The site on this DUF4911 domain-containing protein from Veillonella intestinalis posed a mixed chemical problem. An acidic loop offered carboxylates and backbone groups in need of polar partners, while the neighboring helix presented a proline, a glycine and long polar side chains to pack against. An antibody Fv had to accommodate both.

Target sequence: MDESYVYFKISPTHTNYVNRILEGYEYLGVMTTLQRAEGLCMVRSTFDTAPLVRQVLGSLDIELTFLEVDQIHDF

Starting Fv: VH: QVQLQESGPGLVKPSETLSLTCTVSGYSITKFGRWNWIRQPFGKGLEWMGYINSEGTTNFNPSLKNRVTISRDTSKNQFSLKLSSVTAADTAVYYCARSNNLNNLPYWGQGTTVTVSS VL: DIQMTQSPSSLSASVGDRVTITCRASQDISYFLNWYQQKPGKAPKLLIYYASNLESGVPSRFSGSGSGTDYTFTISSLQPEDIATYFCQQGYSYPLTFGGGTKLEIK

Predicted complex (target, then binder):
């Protein structure tokens, strides 16, 4: 299975909004909230789709910070 | 439409503090976005100096050796740069600019020239 | 810091030519690569973001591509108004860093 994970942090108040945006795209990955109180989120994606996932998330009009996998230890 | 305009003295003496203000119109600096300062010595490349974001969090270029401070005045919709202990090497055009979560810069001020000279 | 190596530093071409400029990053920047046009006395103008996306209002003769460490900016058919200096910029990590620029002239 080709898997590529996109990690990001948002305000917890935006989790449902971000999930609905991602659900509006047919071929992007599925969003999971890893730590709701901290707003730590993940999209399980593929190598080919992860760049588009980052583009969609990074284009949103909310504060959103992409994280690398080694930054997840801080949560 | 978001518009940014730099203001401040064009001449600063060596060892003093350079102080510039960016006035933002058409968009609140407390909404999402990162509010950056970037400089360009004449005929040279661009150097990112730092940002302040919509929540007041700052991030500075370590190459500036902690000489940089960025602050904001939300009541005036402004953010400001201070660069301490300036030398002739700090002579440049200074730009303010807004970046987004993909870290590109679609909105720039017109730039203001600051000369460091005795 | 991520170093951006941009080439060529200057380029001369004729109207109608295909122009190509490259940037290499010192590490993988995962498509976080932007291209700007700067005319004398003006601020940079964003043309291409996230490696390949055309900024609104930018003519379709401009394009970008690449992945990993190697990225390319192309003008498919050079126009007289395209005389400018072009910069790449990585947005992967702070500090944000820019390429050294490519000065484009018309023959």
């Amino acid at each position: 299975m080709d898997e590529s994970y996109v990690y990001f942090k948002i305000s917890p108040t935006h989790t449902n909004y971000v999930n609905r945006i991602l659900e509006g795209y047919e071929y992007l990955g599925v969003m999971t909230t890893l730590q709701r109180a901290e707003g730590l989120c993940m999209v399980r994606s593929t190598f080919d789709t992860a760049p588009l996932v980052r583009q969609v998330l990074g284009s949103l009009d909310i504060e959103l910070t992409f994280l690398e996998v080694d930054q997840i230890h801080d949560f | 439409q978001v518009q940014l305009q730099e203001s401040g003295p064009g001449l600063v003496k060596p060892s003093e503090t350079l102080s510039l203000t960016c006035t933002v119109s058409g968009y609140s600096i407390t909404k999402f976005g990162r509010w950056n300062w970037i400089r360009q010595p004449f005929g040279k490349g661009l150097e990112w100096m730092g940002y302040i974001n919509s929540e007041g969090t700052t991030n500075f270029n370590p190459s500036l050796k902690n000489r940089v401070t960025i602050s904001r005045d939300t009541s005036k919709n402004q953010f400001s740069l201070k660069l301490s202990s300036v030398t002739a090497a700090d002579t440049a055009v200074y730009y303010c600019a807004r970046s987004n979560n993909l870290n590109n810069l679609p909105y720039w001020g017109q730039g203001t020239t600051v000369t460091v000279s005795s | 810091d991520i170093q951006m190596t941009q080439s060529p530093s200057s380029l001369s071409a004729s109207v109608g030519d295909r122009v190509t400029i490259t940037c290499r990053a010192s590490q993988d920047i995962s498509y976080f690569l932007n291209w700007y046009q700067q005319k004398p006395g003006k601020a940079p103008k964003l043309l291409i973001y996230y490696a390949s996306n055309l900024e609104s209002g930018v003519p379709s003769r401009f394009s970008g591509s690449g992945s990993g460490t190697d990225y390319t900016f192309t003008i498919s058919s050079l126009q007289p108004e395209d005389i400018a200096t072009y910069f790449c910029q990585q947005g992967y990590s702070y500090p944000l860093t820019f390429g050294g620029g490519t000065k484009l002239e018309i023959k």

Binder residues carry H: or L: for the heavy or light chain, and target residues have no prefix. Numbering is sequential along each chain. All structures and binding outcomes were computed rather than measured. Each variant was compared with the template, the best design up to that point.

## Variant 1: Two heavy-chain loops

H:N53Y/H:S54G/H:N101Y/H:L102G altered CDR-H2 and CDR-H3. H:N53 had grazed E63, and H:S54 had hydrogen-bonded to it. H:N101 had bonded to the backbone of L60, I62 and L64, while H:L102 rested against Q55 and G58.

Predicted binding was much weaker, and the variant could not be placed reliably. Losing H:N101 may have mattered, since a compact amide can pair with backbone groups in ways tyrosine cannot, but the four mutations were not separated.

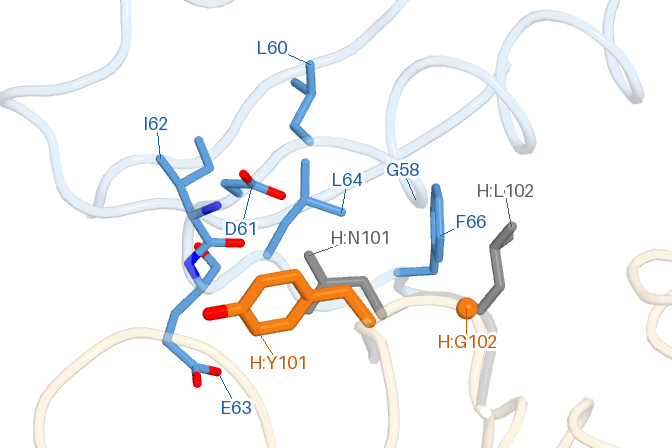
H:N101Y/H:L102G overlaid on the template's pose near G58, L60, I62 and L64, with old side chains gray, new ones orange and target residues blue. Only one of the repeated predictions is pictured each time, with dashes for its possible hydrogen bonds; only those that persist from model to model count as bonds in the text.

## Variant 2: Along the helix

H:L102Q/L:F32P replaced the leucine lying against Q55 and G58 and the ring contacting R54 and F66.

This variant was predicted to bind far more weakly. No dependable complex emerged. Both mutations probably sacrificed nonpolar packing, and proline may also have distorted CDR-L1.

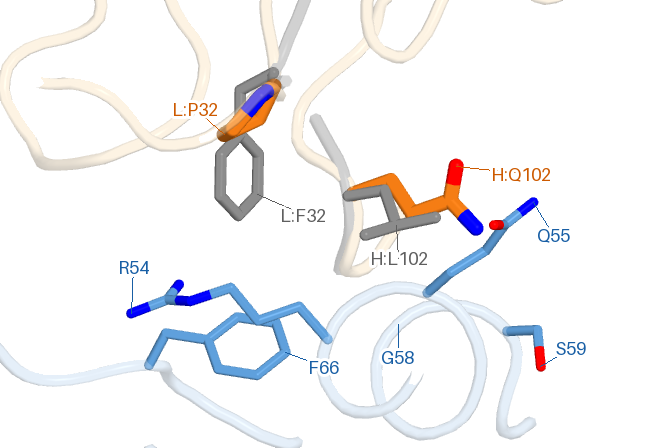
H:L102Q/L:F32P with target residues R54, Q55, G58 and F66.

## Variant 3: Facing the acidic loop

H:F32I/H:R34L changed CDR-H1, where the phenylalanine had covered D61 and I62. The arginine had formed a salt bridge with E63 and a hydrogen bond to the L64 backbone.

Predicted binding was again much weaker, with the binding geometry uncertain. Leucine could supply neither of arginine's polar interactions, a plausible cost alongside the missing ring.

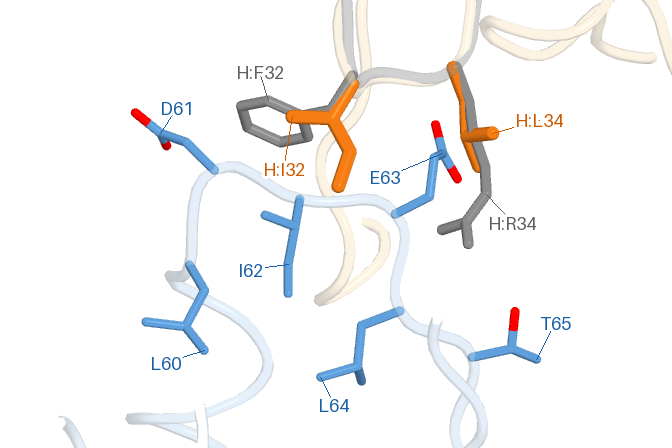
H:F32I/H:R34L superimposed on the template's pose beside D61, I62, E63 and L64.

## Variant 4: Rings and amides

In L:Y31N/L:N53F, the tyrosine against P51 became an amide, and the amide hydrogen-bonded to Q55 became a ring.

The pair was predicted to bind more weakly, and its contacts could not be assigned. Phenylalanine could not have kept the Q55 bond, and asparagine probably offered proline less nonpolar surface.

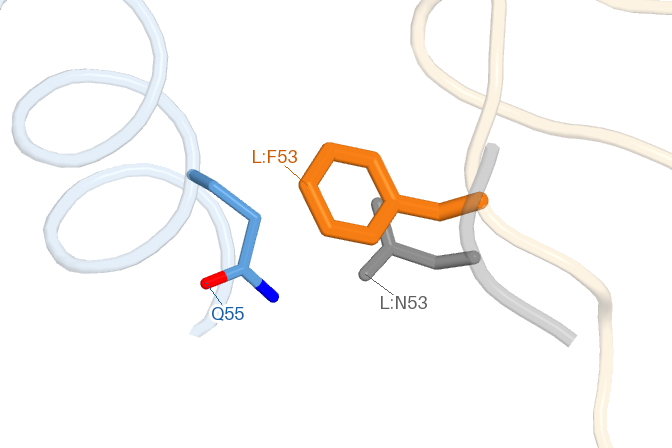
L:N53F beside target Q55.

## Variant 5: CDR-L2

L:Y50G/L:N53L exchanged two partners of Q55. L:Y50 had packed against it and P51, also bonding to the P51 backbone, while L:N53 had hydrogen-bonded to Q55.

Much weaker binding was predicted, without a trustworthy pose. Glycine likely left a gap over the helix, and leucine had no polar side-chain group to offer.

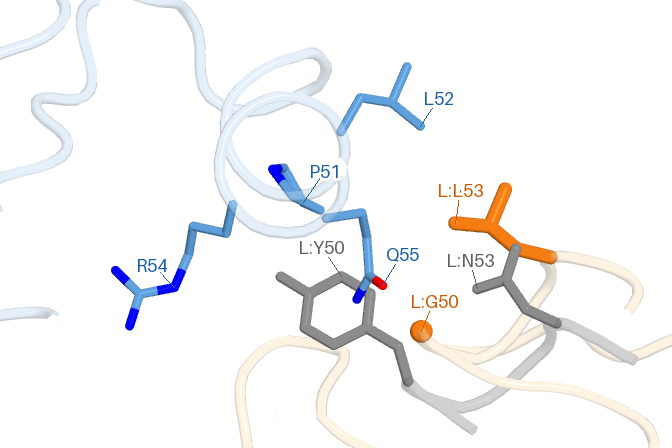
L:Y50G/L:N53L with target P51, L52, R54 and Q55.

## Variant 6: CDR-H1 and CDR-H2

H:F32I/H:S54K replaced the ring over D61 and I62 and the hydroxyl bonded to E63.

Predicted binding was weaker, so the starting design remained the template. The modelled arrangement was unreliable. Although lysine complemented the loop's charge, any attraction may have been outweighed by its length or by lost aromatic packing.

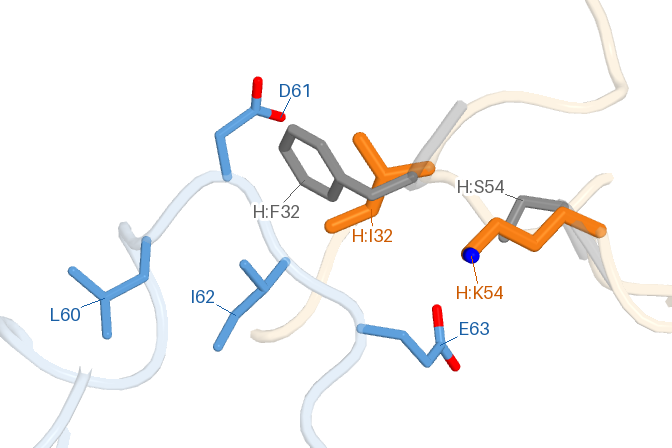
H:F32I/H:S54K alongside target residues L60 to E63.

## Variant 7: Two light-chain serines

L:S30F/L:S93R enlarged two serines, neither of which had made consistent contact with the target.

The variant was predicted to bind more tightly and became the template. L:F30 brushed R54, and L:R93 just reached E68. A ring near arginine and a positive charge near glutamate were chemically reasonable, but such faint contacts did not fully explain the gain.

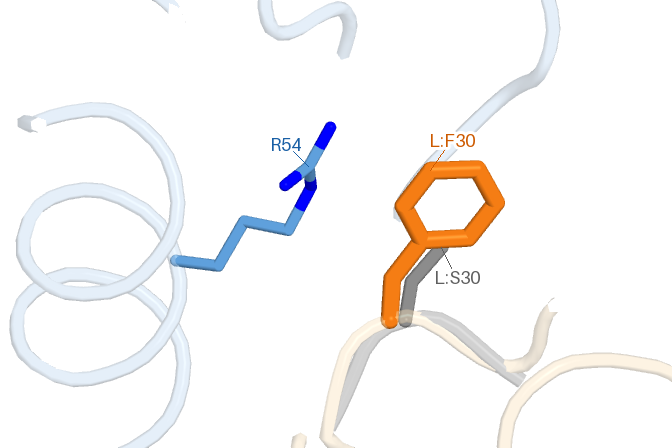
L:S30F next to target R54.

## Variant 8: Related side chains

H:L102I/L:F32W kept each residue's chemical class. In this template, H:L102 had touched G58, and L:F32 had lain against R54 and F66.

Predicted binding was far weaker, and no clear docking arrangement was found. Shape may have mattered as much as hydrophobicity, since isoleucine branches closer to the backbone and tryptophan needs more room.

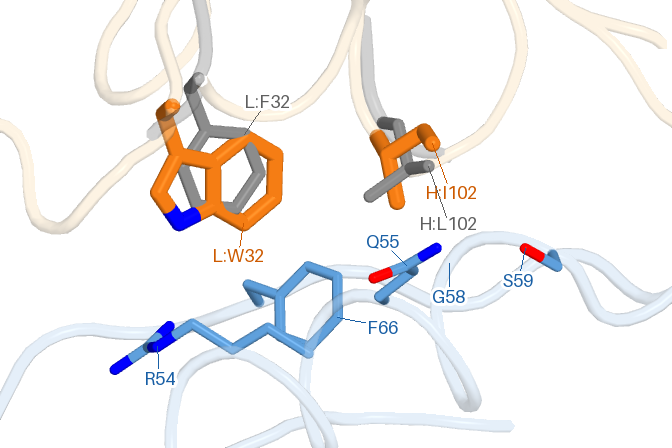
H:L102I/L:F32W near target R54, Q55, G58 and F66.

## Variant 9: Both ends of the site

H:G33R/H:E55L/L:F30W/L:Y31I spanned both chains. The backbone of H:G33 had hydrogen-bonded to E63, which H:E55 only skimmed. L:F30 had lightly touched R54, and L:Y31 had rested on P51.

This combination was predicted to bind much more weakly, leaving the template unchanged. Its contacts were unresolved. Crowding by arginine or tryptophan was one possibility, though no single mutation could be blamed.

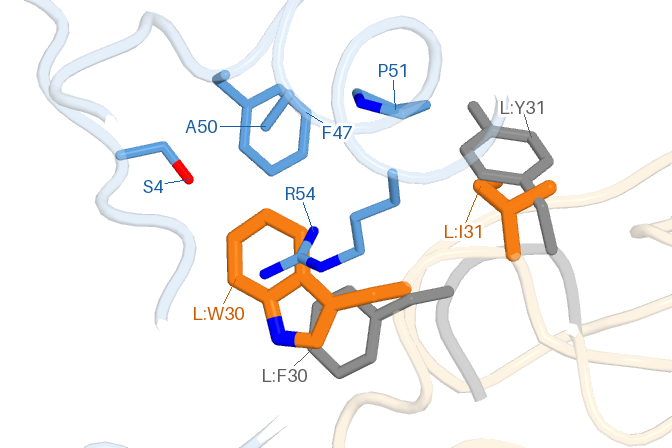
L:F30W/L:Y31I with target S4, F47, P51 and R54.

## Variant 10: A charge and a hydroxyl

L:D28Q/L:Y50F neutralized an aspartate that had no persistent target contact and removed the hydroxyl from L:Y50. That tyrosine had bonded to the P51 backbone and packed against P51 and Q55.

Predicted binding was stronger, and both mutations were carried forward. L:Q28 hydrogen-bonded to E3, while L:F50 covered P51, R54 and Q55. Glutamine probably suited the acidic neighbor better than aspartate had. Compared with the earlier glycine at L:50, the result suggested that the ring mattered more than its hydroxyl.

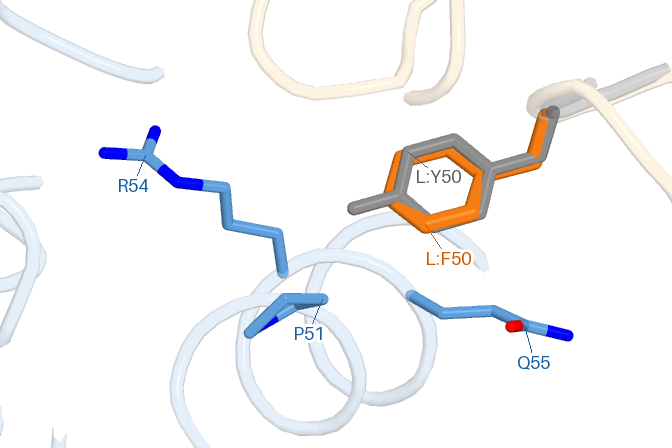
L:Y50F against target P51, R54 and Q55.

## Variant 11: The two CDR3 loops

H:L105F/L:Y92V changed a leucine without stable target contacts and a tyrosine that had both packed against and hydrogen-bonded to E68.

The resulting Fv was predicted to bind more tightly and took over as the template. L:V92 still touched E68, while H:F105 found no lasting partner on the target. The tyrosine's hydrogen bond disappeared, as did the H:S54 bond to E63 and the packing of L:R93 against E68. These contact changes did not explain the improvement.

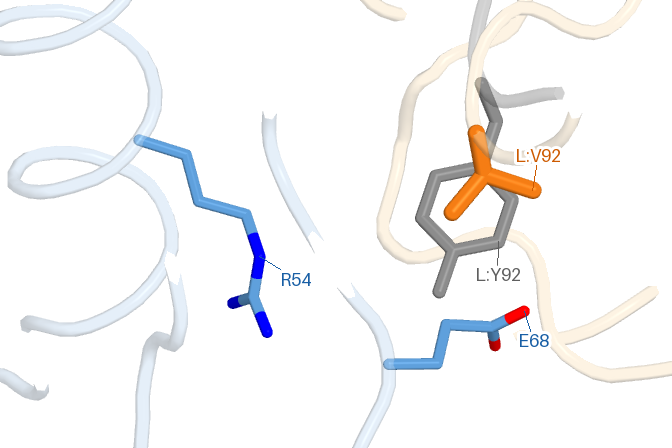
L:Y92V with target R54 and E68.

## Variant 12: Light-chain positions 30 and 93

L:F30S/L:R93S restored the original serines. By now, L:F30 lay against E3 and R54, while L:R93 formed salt bridges with E68 and D70 and contacted Q71.

The reversion made predicted binding much weaker and was discarded. The serines only grazed R54 and E68, respectively. They were probably too short to replace the packing and lacked arginine's charge, which supported the value of the pair without ranking its members.

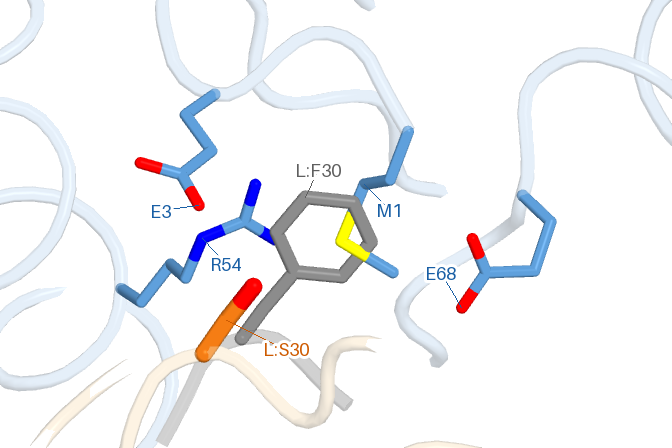
L:F30S near target M1, E3, R54 and E68.

## Variant 13: Heavy-chain loops and CDR-L1

H:N59I/H:N104Y/H:P106D/L:Y31M altered three heavy-chain residues lacking regular target contact, plus the tyrosine on P51.

Stronger binding was predicted, and all four entered the template. L:M31 kept the P51 contact, and L:F30 gained one with E68, but the new heavy-chain residues still did not engage the target consistently. Flexible methionine may have fitted proline well, or the other mutations may have adjusted the loops indirectly.

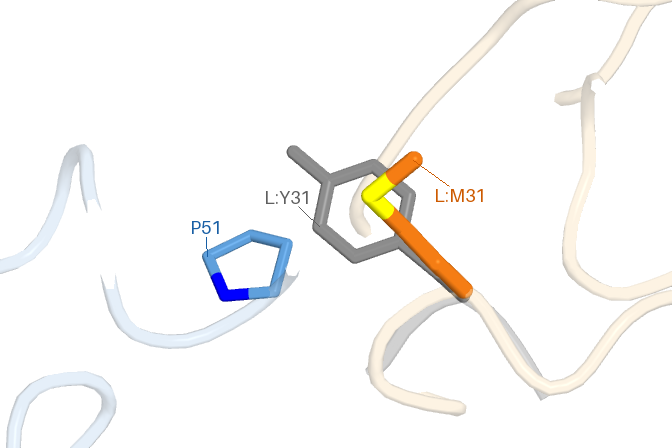
L:Y31M beside target P51.

## Variant 14: A lysine and a leucine

H:N53K/L:F30L replaced an asparagine now resting against E63 and the ring spanning E3, R54 and E68.

The variant was predicted to bind far more weakly and was not kept. It adopted a different pose, with L:L30 against Q35 and H:K53 lacking a steady partner. Losing the flat ring or introducing the longer lysine may have disfavored the earlier arrangement.

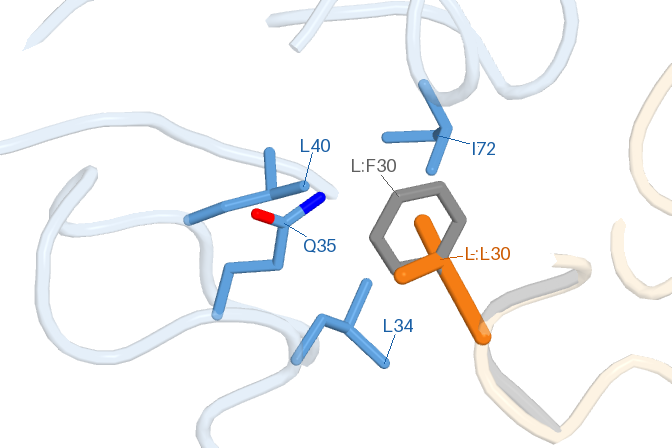
L:F30L near target L34, Q35, L40 and I72, with the template laid onto the variant's pose.

## Variant 15: Redistributing charge

H:E55D/H:L102K/L:F30Y/L:R93T changed four contacting residues. H:E55 had packed against E63, H:L102 against G58, and L:F30 against E3, R54 and E68. L:R93 had formed salt bridges with E68 and D70.

Predicted binding was much weaker, and the template stood. No pose was convincing. Threonine could not have maintained the salt bridges, and lysine may have fitted poorly against G58, although the other mutations could also have contributed.

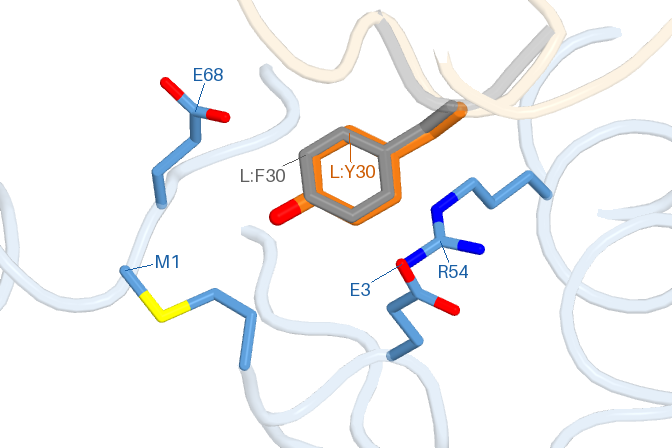
L:F30Y overlaid on the template's pose near target M1, E3, R54 and E68.

## What the predictions favored

The best design was variant 13, predicted to bind far more tightly than the start, with a confidently modelled interface. It carried H:N59I/H:N104Y/H:L105F/H:P106D and L:D28Q/L:S30F/L:Y31M/L:Y50F/L:Y92V/L:S93R.

Final Fv: VH: QVQLQESGPGLVKPSETLSLTCTVSGYSITKFGRWNWIRQPFGKGLEWMGYINSEGTTIFNPSLKNRVTISRDTSKNQFSLKLSSVTAADTAVYYCARSNNLNYFDYWGQGTTVTVSS VL: DIQMTQSPSSLSASVGDRVTITCRASQQIFMFLNWYQQKPGKAPKLLIYFASNLESGVPSRFSGSGSGTDYTFTISSLQPEDIATYFCQQGVRYPLTFGGGTKLEIK

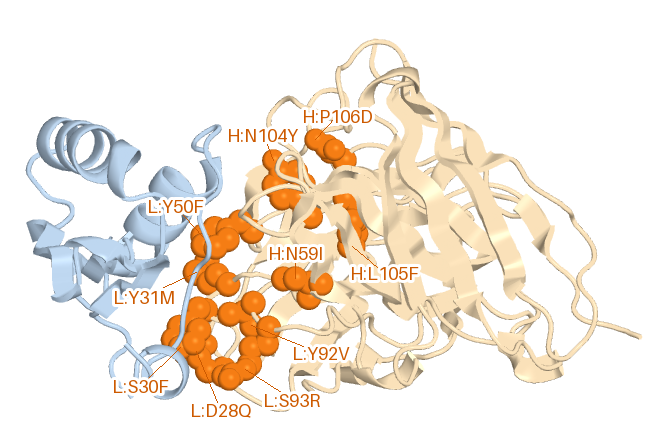
The final complex, with the target pale blue, the binder pale orange and side chains differing from the start as orange spheres.

Because mutations always came in groups, preferences at single positions remained inferences. Along the acidic stretch, the predictions favored arginines at H:34 and L:93 to meet E63, E68 and D70, with H:F32 covering D61 and I62. Neutral amides suited H:101 for the loop backbone, L:53 for Q55 and L:28 for E3. Over the helix, they favored phenylalanines at L:30, L:32 and L:50, methionine at L:31 against P51, and leucine at H:102 against G58.

The predictions argued against stripping away those arginines, amides or phenylalanine rings, enlarging L:F30 or L:F32 to tryptophan, and adding lysine merely because the target was acidic. They favored closely fitted nonpolar side chains on the helix and positive charge where it could reach a carboxylate.